The target is a bacterial metalloregulator, a transcription factor of the ArsR/SmtB family.

Target sequence: MIYYIRIFKYIGGNKLQELLKIFKALGDETRIRLLKLLEQRELCVCELMQALDMTQSRVSRNLGILKNAGLVKDRRDGLWVHYSLNNEVEPYIKAILEMMKISCNDDKVIKADILALGKAKKIGEISNS

Starting antibody Fv, numbered sequentially along each chain: VH: QVQLQQSDAELVKPGASVKISCKASGYISGDPVFHWVKQKPEQGLEWIGYIILYNGYTKYNEKFKGKATLTADKSSSTAYMQLNSLTSEDSAVYFCKMEPYYYWGQGTTLTVSS VL: DIVMTQSQKFMSTSLGNRVSVTCKASQNTEDDIAWFQQKPGQSPKTLIYSTSKRFSGVPDRFTGSGSGTDFTLTINNVQSEDLAEYFCQQEYKSPQTFGGGTKLEIK

A model of the two together, with the target as the first chain:
Amino acid sequence: MIYYIRIFKYIGGNKLQELLKIFKALGDETRIRLLKLLEQRELCVCELMQALDMTQSRVSRNLGILKNAGLVKDRRDGLWVHYSLNNEVEPYIKAILEMMKISCNDDKVIKADILALGKAKKIGEISNS
Amino acid sequence: QVQLQQSDAELVKPGASVKISCKASGYISGDPVFHWVKQKPEQGLEWIGYIILYNGYTKYNEKFKGKATLTADKSSSTAYMQLNSLTSEDSAVYFCKMEPYYYWGQGTTLTVSS
Amino acid sequence: DIVMTQSQKFMSTSLGNRVSVTCKASQNTEDDIAWFQQKPGQSPKTLIYSTSKRFSGVPDRFTGSGSGTDFTLTINNVQSEDLAEYFCQQEYKSPQTFGGGTKLEIK
């Protein structure tokens, strides 16, 4: 009984609404830029602010939208919150993330963001460790 | 319950420098960023800049580059703002504000007088 | 720089009334607007962040609304302690500019 309920819940969840949430989350330039940076490694809000030259409010708000869509996850590290791509996802979400990996890599904005992230490593504590 | 305690009021001469502190206490989490804001009577609020406690990264309002220098001490959760080459135009109340908690310090009054 | 305009510098109302403080941005700020209350001789206190989210401990008679460039702080059932100056701030882009303020007078 419980086994079948778990399977039905996993397979037959509200997939249309979950899919809509994902596409709405991806329908924004800032959120795509955040995802492309998180493809590189796990990052804190501070690194994302530096790489994107954006405010904490703007970065945190957009990360919240991505997290609510199941595309990223967070973890606490003392005083800091780190974000990474969510690796515990349904197959269709994984396919979307794989499509993002091959997309926009030649884009001028995306390349500039990745370059700026490299410079952020040299400025702070990360550059000294 | 986070509290921001700023240093005491300052009375200084033109041309001098001053360093204002903002110490955070209480439960702090979530990538603290300290902002500094200037308020003159009848002129409203001006954003000066911020400093990220984690790594000391700063962003300045172009108007205050060269005037203000932001530093921080991670171990004491304290942000500092140094103001250089003071003139009467620098007389104001200076506030710190900490994100993501949106708490404000009590303000530090700076009076530049000959 | 994004210019934040609060066109009404002064507003007057009576206890129990509803008032709306407006703020207009010179360009799109998405949902990155904060509202602050400042009483004479005090530091600002955060009321609203992200355009419509109430900060902890703020009474539910304070509401924020708007999008893009036009934002409103609404105070329902105005109380005597609401005598203050109200500022908007955009937190979308540095420099994170403030509106000029609106002083609320209560009769």
């Amino acid at each position: 009984m419980i086994y079948y309920i778990r399977i039905f819940k996993y397979i037959g969840g509200n997939k249309l609404q979950e899919l809509l949430k994902i596409f709405k989350a991806l329908g924004d330039e800032t959120r795509i830029r955040l995802l492309k940076l998180l493809e590189q490694r796990e990052l804190c809000v501070c690194e994302l602010m530096q790489a994107l030259d954006m405010t904490q409010s703007r970065v945190s708000r957009n990360l919240g939208i991505l997290k609510n869509a199941g595309l990223v996850k967070d973890r606490r590290d003392g005083l800091w919150v780190h974000y990474s791509l969510n690796n515990e996802v349904e197959p269709y979400i994984k396919a979307i993330l794989e499509m993002m990996k091959i997309s926009c890599n030649d884009d001028k904005v995306i390349k500039a963001d990745i370059l700026a992230l490299g410079k952020a490593k040299k400025i702070g504590e990360i550059s000294n460790s | 319950q986070v509290q921001l305690q700023q240093s005491d009021a300052e009375l200084v001469k033109p041309g001098a420098s001053v360093k204002i502190s903002c110490k955070a206490s209480g439960y702090i989490s979530g990538d603290p960023v300290f902002h500094w804001v200037k308020q003159k009577p009848e002129q409203g609020l001006e954003w000066i800049g911020y400093i990220i406690l984690y790594n000391g990264y700063t962003k300045y309002n172009e108007k205050f580059k060269g005037k203000a220098t932001l530093t921080a001490d991670k171990s004491s959760s304290t942000a500092y703002m140094q103001l250089n080459s003071l003139t009467s135009e620098d007389s104001a109340v200076y506030f710190c504000k900490m994100e993501p908690y949106y708490y404000w310090g009590q303000g530090t009054t700076l009076t530049v007088s000959s | 720089d994004i210019v934040m305009t609060q066109s009404q510098k002064f507003m007057s109302t009576s206890l129990g009334n509803r008032v709306s403080v407006t703020c207009k941005a010179s360009q799109n700020t998405e949902d990155d607007i904060a509202w602050f209350q400042q009483k004479p001789g005090q530091s600002p206190k955060t009321l609203i962040y992200s355009t419509s989210k109430r900060f902890s401990g703020v009474p539910d008679r304070f509401t924020g609304s708007g999008s893009g460039t036009d934002f409103t702080l609404t105070i329902n059932n105005v109380q005597s302690e609401d005598l203050a100056e109200y500022f908007c701030q955009q937190e979308y882009k540095s420099p994170q500019t403030f509106g000029g303020g609106t002083k609320l007078e209560i009769k």

Every structure here is computed, and every effect comes from comparing predicted interfaces rather than from measurement.

The first candidate carries heavy D31Y, in CDR-H1, and underperforms the starting design in silico. The aspartate lies against target V45 and W80 and forms hydrogen bonds with Q56 and the backbones of L79 and V81. Tyrosine reaches further, to C46 and I123, but the binder shifts its pose. Heavy positions 30 and 31 both lose their backbone bonds to target L79, and light E30 loses its salt bridge to target R61. The ring appears to gain surface at the expense of backbone pairing, and the starting design remains the incumbent.

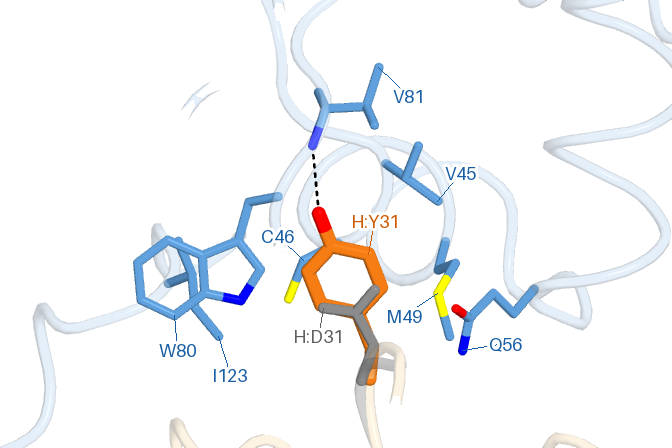
Heavy D31Y near target V45, C46, W80 and I123, with the old binder laid onto the new pose, the old side chain gray, the new one orange and target residues blue. In every panel, a dashed line is a polar contact in that particular model; the discussion ignores those that don't recur across predictions.

Pairing heavy Y57L in CDR-H2 with light E91R in CDR-L3 leaves the prediction about level. Leucine rests on target Q50, as tyrosine did. Arginine preserves the main-chain hydrogen bond to target T55 and adds a bond to S57. Tolerance of a charge reversal suggests that light 91 contributes mostly through its backbone, although the two replacements could mask each other. Neither is retained.

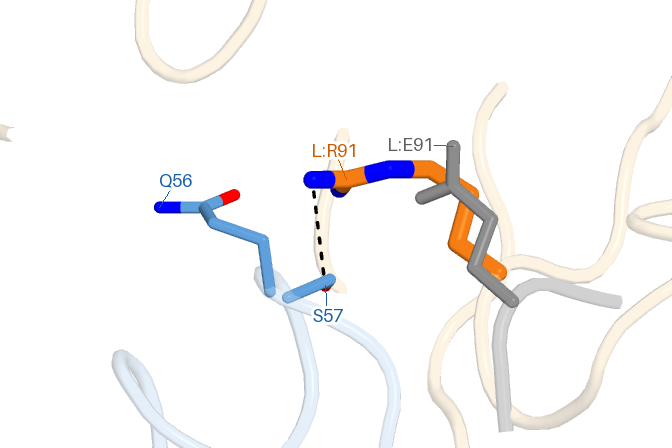
Light E91R beside target Q56 and S57.

With light D31E, in CDR-L1, predicted binding is essentially unchanged. The aspartate touches target R61, whereas the longer glutamate finds no stable partner. Its neighbor, light E30, picks up a salt bridge to target R58 and a backbone bond to R61, which may offset the loss. The incumbent stands.

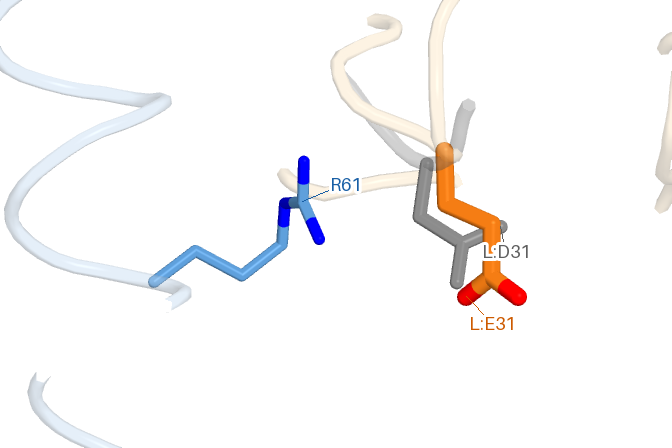
Light D31E and target R61.

Light D32F, one position along the same loop, is predicted to bind more tightly. The aspartate makes a hydrogen bond to target S57, contact with R58 and a salt bridge to R61, all on one helix. Phenylalanine gives up the polar bonds and lies against all three residues. Arginine offers a flat guanidinium group and a hydrocarbon stem as well as a charge, and an aromatic ring can cover either. Such packing is plausibly worth more here than an ion pair that must compete with water. This candidate becomes the incumbent.

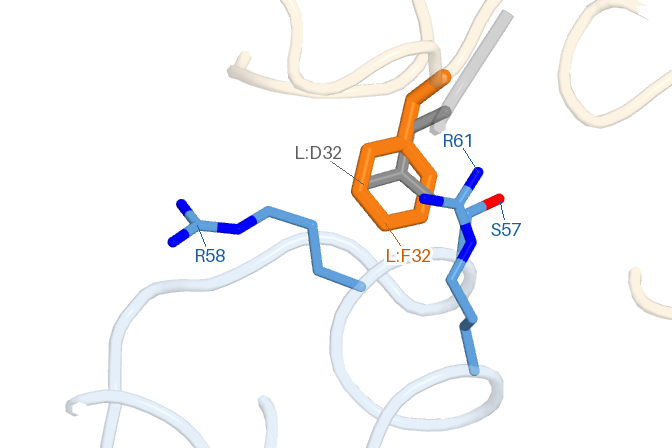
Light D32F with target S57, R58 and R61.

Heavy S29F, in CDR-H1, comes out even with the new incumbent. Serine only grazes target R76 and L79, while phenylalanine settles against R76, on a strand. A ring beside an arginine is evidently not enough in itself, perhaps because this contact is peripheral. The serine stays.

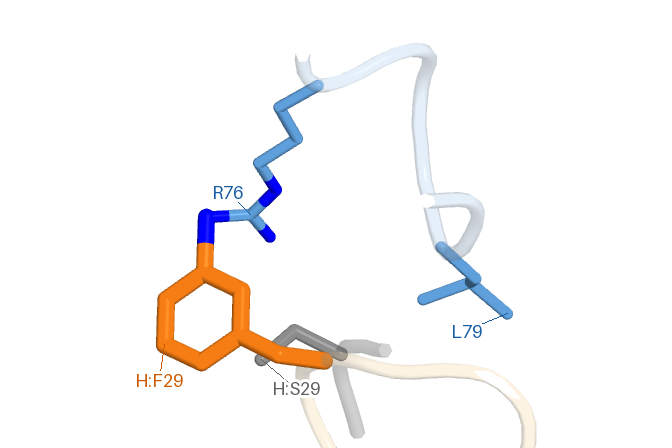
Heavy S29F near target R76 and L79.

The candidate with heavy P100L, in CDR-H3, comes out ahead in the prediction. Proline scarcely reaches target Q56, but leucine fits against Q56, S57 and S60, on the helix that light F32 already covers. The adjacent heavy E99 gains hydrogen bonds to the backbone of target Q56 and S57, and farther away heavy Y54 pairs its backbone with that of target G124. Leucine probably fills space that proline left empty, and removing proline's constraint may also let the loop settle. The incumbent now carries light D32F and heavy P100L.

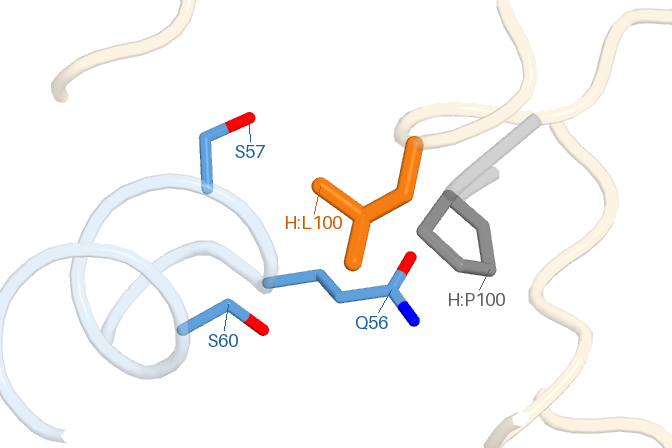
Heavy P100L with target Q56, S57 and S60.

Heavy F34I in CDR-H1, combined with light S94L in CDR-L3, is predicted to bind more weakly. Neither residue at heavy 34 keeps contact with the target. At light 94, leucine presses on the target loop residue T55, which serine only brushed. Meanwhile light Q96 loses its own contact with T55, and the bond from heavy Y54 to target G124 disappears. Crowding near T55 or altered packing within the antibody could be responsible, but the two effects cannot be separated. Both replacements are dropped.

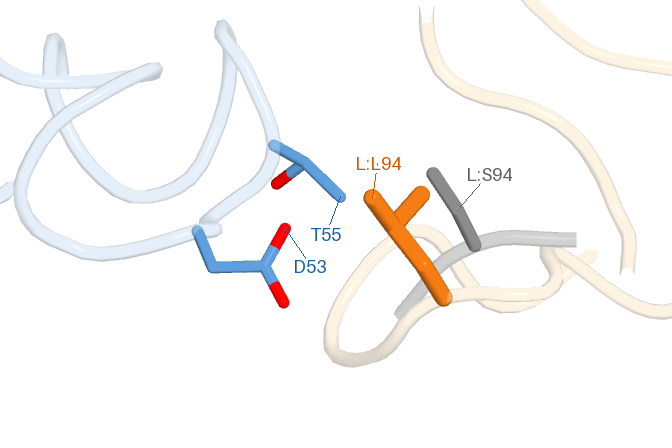
Light S94L near target D53 and T55.

Light Q96L, also in CDR-L3, falls behind the incumbent in the prediction. Leucine touches target T55 just as glutamine does, and light Y92 even gains a backbone bond to target R58, so the contacts do not explain the decline. A polar amide may simply suit the surroundings of the threonine better. Glutamine is kept.

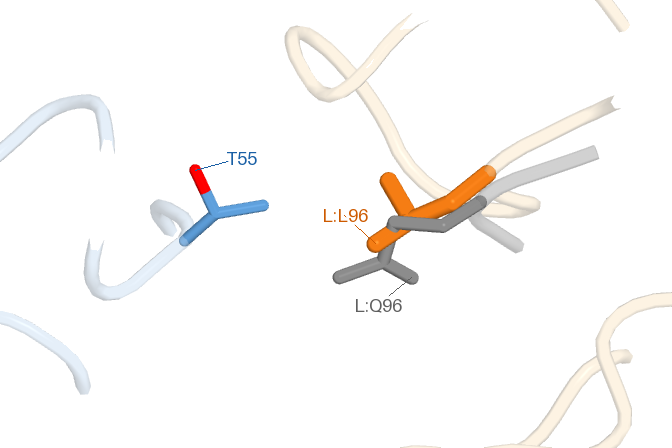
Light Q96L beside target T55.

Light K93S, in the same loop, makes no appreciable difference in silico. Lysine and serine both sit at the fringe of target T55, so the length and charge removed seem to do little at the interface. The incumbent is unchanged.

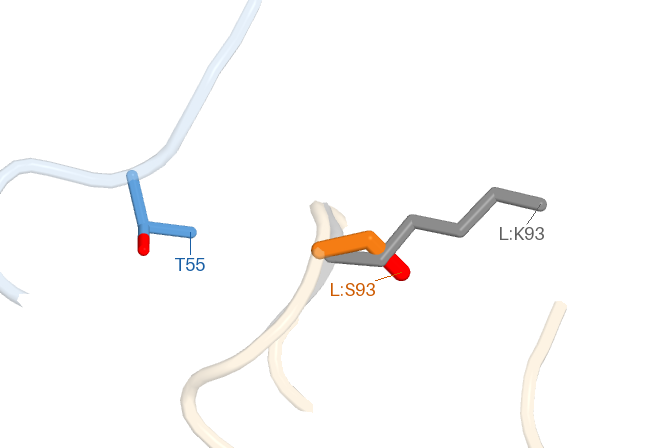
Light K93S and target T55.

A candidate joining heavy D31F with heavy Y50F, in CDR-H2, underperforms in silico. At heavy 50, the ring stays on target M49 without its hydroxyl. At heavy 31, phenylalanine keeps the backbone bond to target Q56 and extends the aspartate's contacts with V45 and W80 to include C44, C46, V81 and I123. Heavy Y54, however, loses its hold on target L79 and G124. The blame cannot be assigned to one replacement, but the result echoes heavy D31Y: a large ring here touches more of the target and seems to unsettle its neighbors. Neither replacement is carried forward.

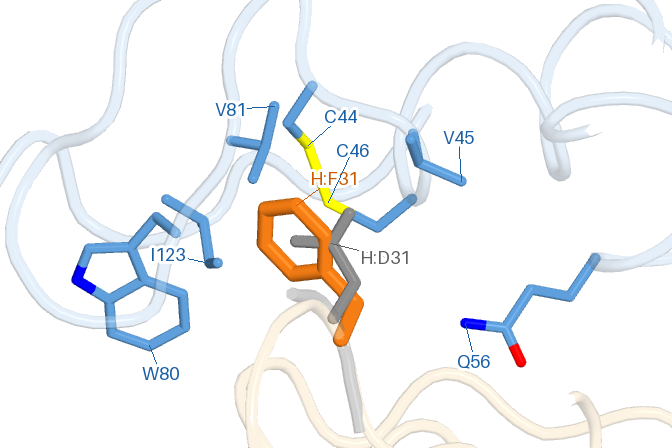
Heavy D31F among target C44, V45, C46, Q56, W80, V81 and I123.

Heavy Y54S in CDR-H2, together with light T29I in CDR-L1, outperforms the incumbent in silico. Serine gives up the tyrosine's contact with target L79 but still touches W80 and keeps the backbone bond to G124. Heavy I28 now lies against target L79 and heavy L53 against W80, which suggests that a smaller side chain lets neighboring residues close in. Light 29 has no lasting target contact as threonine or isoleucine, yet it could act through the shape of its loop, since light E30 and D31 lose backbone bonds to target R61 while light Y92 gains one to R58. The credit belongs to the pair, and both join the incumbent.

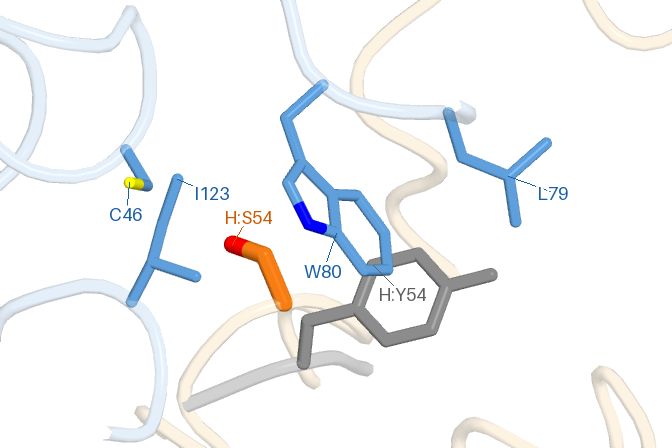
Heavy Y54S near target C46, L79, W80 and I123.

Light E91D neither gains nor loses ground in the prediction. The shorter acid retains the backbone bond to target T55 and adds packing and a hydrogen bond at S57, while heavy E99 stops packing against that serine. As with arginine at light 91, the main-chain bond persists and the side chain seems to matter little. Glutamate remains.

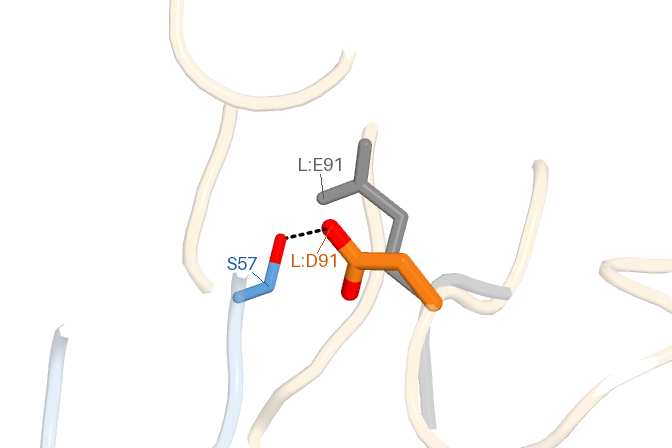
Light E91D beside target S57.

Heavy N55L, in CDR-H2, is predicted to bind about as well as the incumbent. Asparagine touches target K121 and bonds to its backbone, in a loop near the C-terminus. Leucine turns to target C46 and I123 and bonds to K121 through its own backbone. However, heavy P32 and L53 leave target W80, and heavy S54 loses its bond to G124. The gains and losses apparently cancel, and the replacement is not adopted.

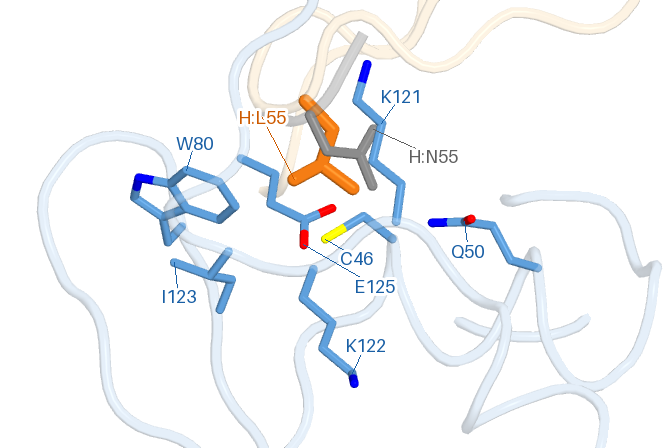
Heavy N55L with target C46, W80, K121, K122 and I123.

When heavy N55L is accompanied by heavy Y102P, in CDR-H3, the prediction is again a draw. Leucine lies against target C46, K121, K122 and I123, without the asparagine's hydrogen bond. Proline removes the tyrosine's faint contact with target S57, and CDR-H1 loses packing on target V45, L79 and W80. Since heavy N55L alone was also neutral, the proline appears to have little net effect. The incumbent holds.

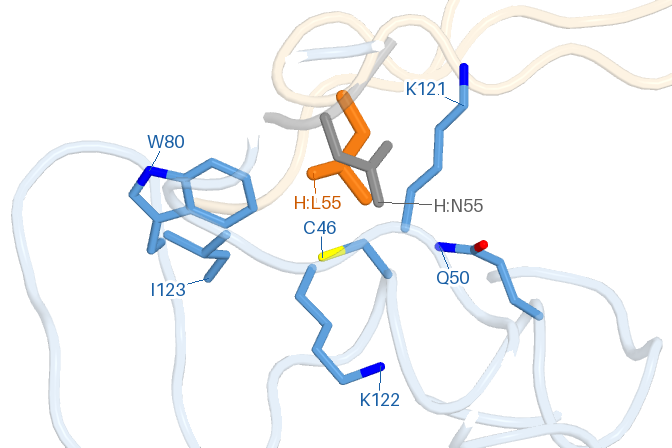
Heavy N55L, from the candidate that also carries heavy Y102P, near target C46, K121, K122 and I123.

The best design overall therefore carries heavy Y54S and P100L with light T29I and D32F. It comes out far ahead of the starting design in the prediction, and its interface is modelled with confidence.

Final sequence: VH: QVQLQQSDAELVKPGASVKISCKASGYISGDPVFHWVKQKPEQGLEWIGYIILSNGYTKYNEKFKGKATLTADKSSSTAYMQLNSLTSEDSAVYFCKMELYYYWGQGTTLTVSS VL: DIVMTQSQKFMSTSLGNRVSVTCKASQNIEDFIAWFQQKPGQSPKTLIYSTSKRFSGVPDRFTGSGSGTDFTLTINNVQSEDLAEYFCQQEYKSPQTFGGGTKLEIK

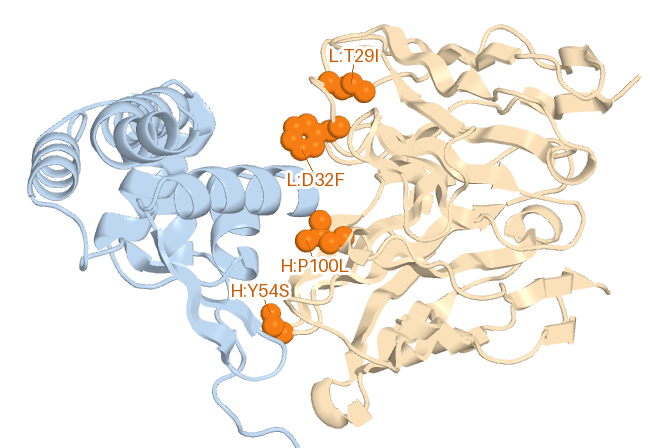
The final complex, with the target pale blue, the binder pale orange and the side chains that differ from the start as orange spheres.

Against this target, the predictions most clearly favor nonpolar packing on the helix running from Q56 to R61. An aromatic ring at light 32 covers target S57, R58 and R61, and a leucine at heavy 100 meets Q56, S57 and S60, with heavy E99 supplying hydrogen bonds alongside.

Around target L79, W80 and V81, the favored arrangement uses compact residues and backbone bonds: aspartate at heavy 31, and serine at heavy 54, the latter supported only in combination with light T29I. Heavy V33, Y50 and I52 cover target M49, and heavy K59 pairs with target D53, although their importance was not tested separately. Target T55 is best met by glutamine at light 96 and the backbone of light 91.

The predictions argue against aromatic bulk at heavy 31, leucine at light 96, and the pairing of heavy F34I with light S94L. The replacements tried at heavy 29, 55, 57 and 102 and at light 31, 91 and 93 change little. Added contact is not favored for its own sake, particularly where it displaces the bonds that neighboring residues already make.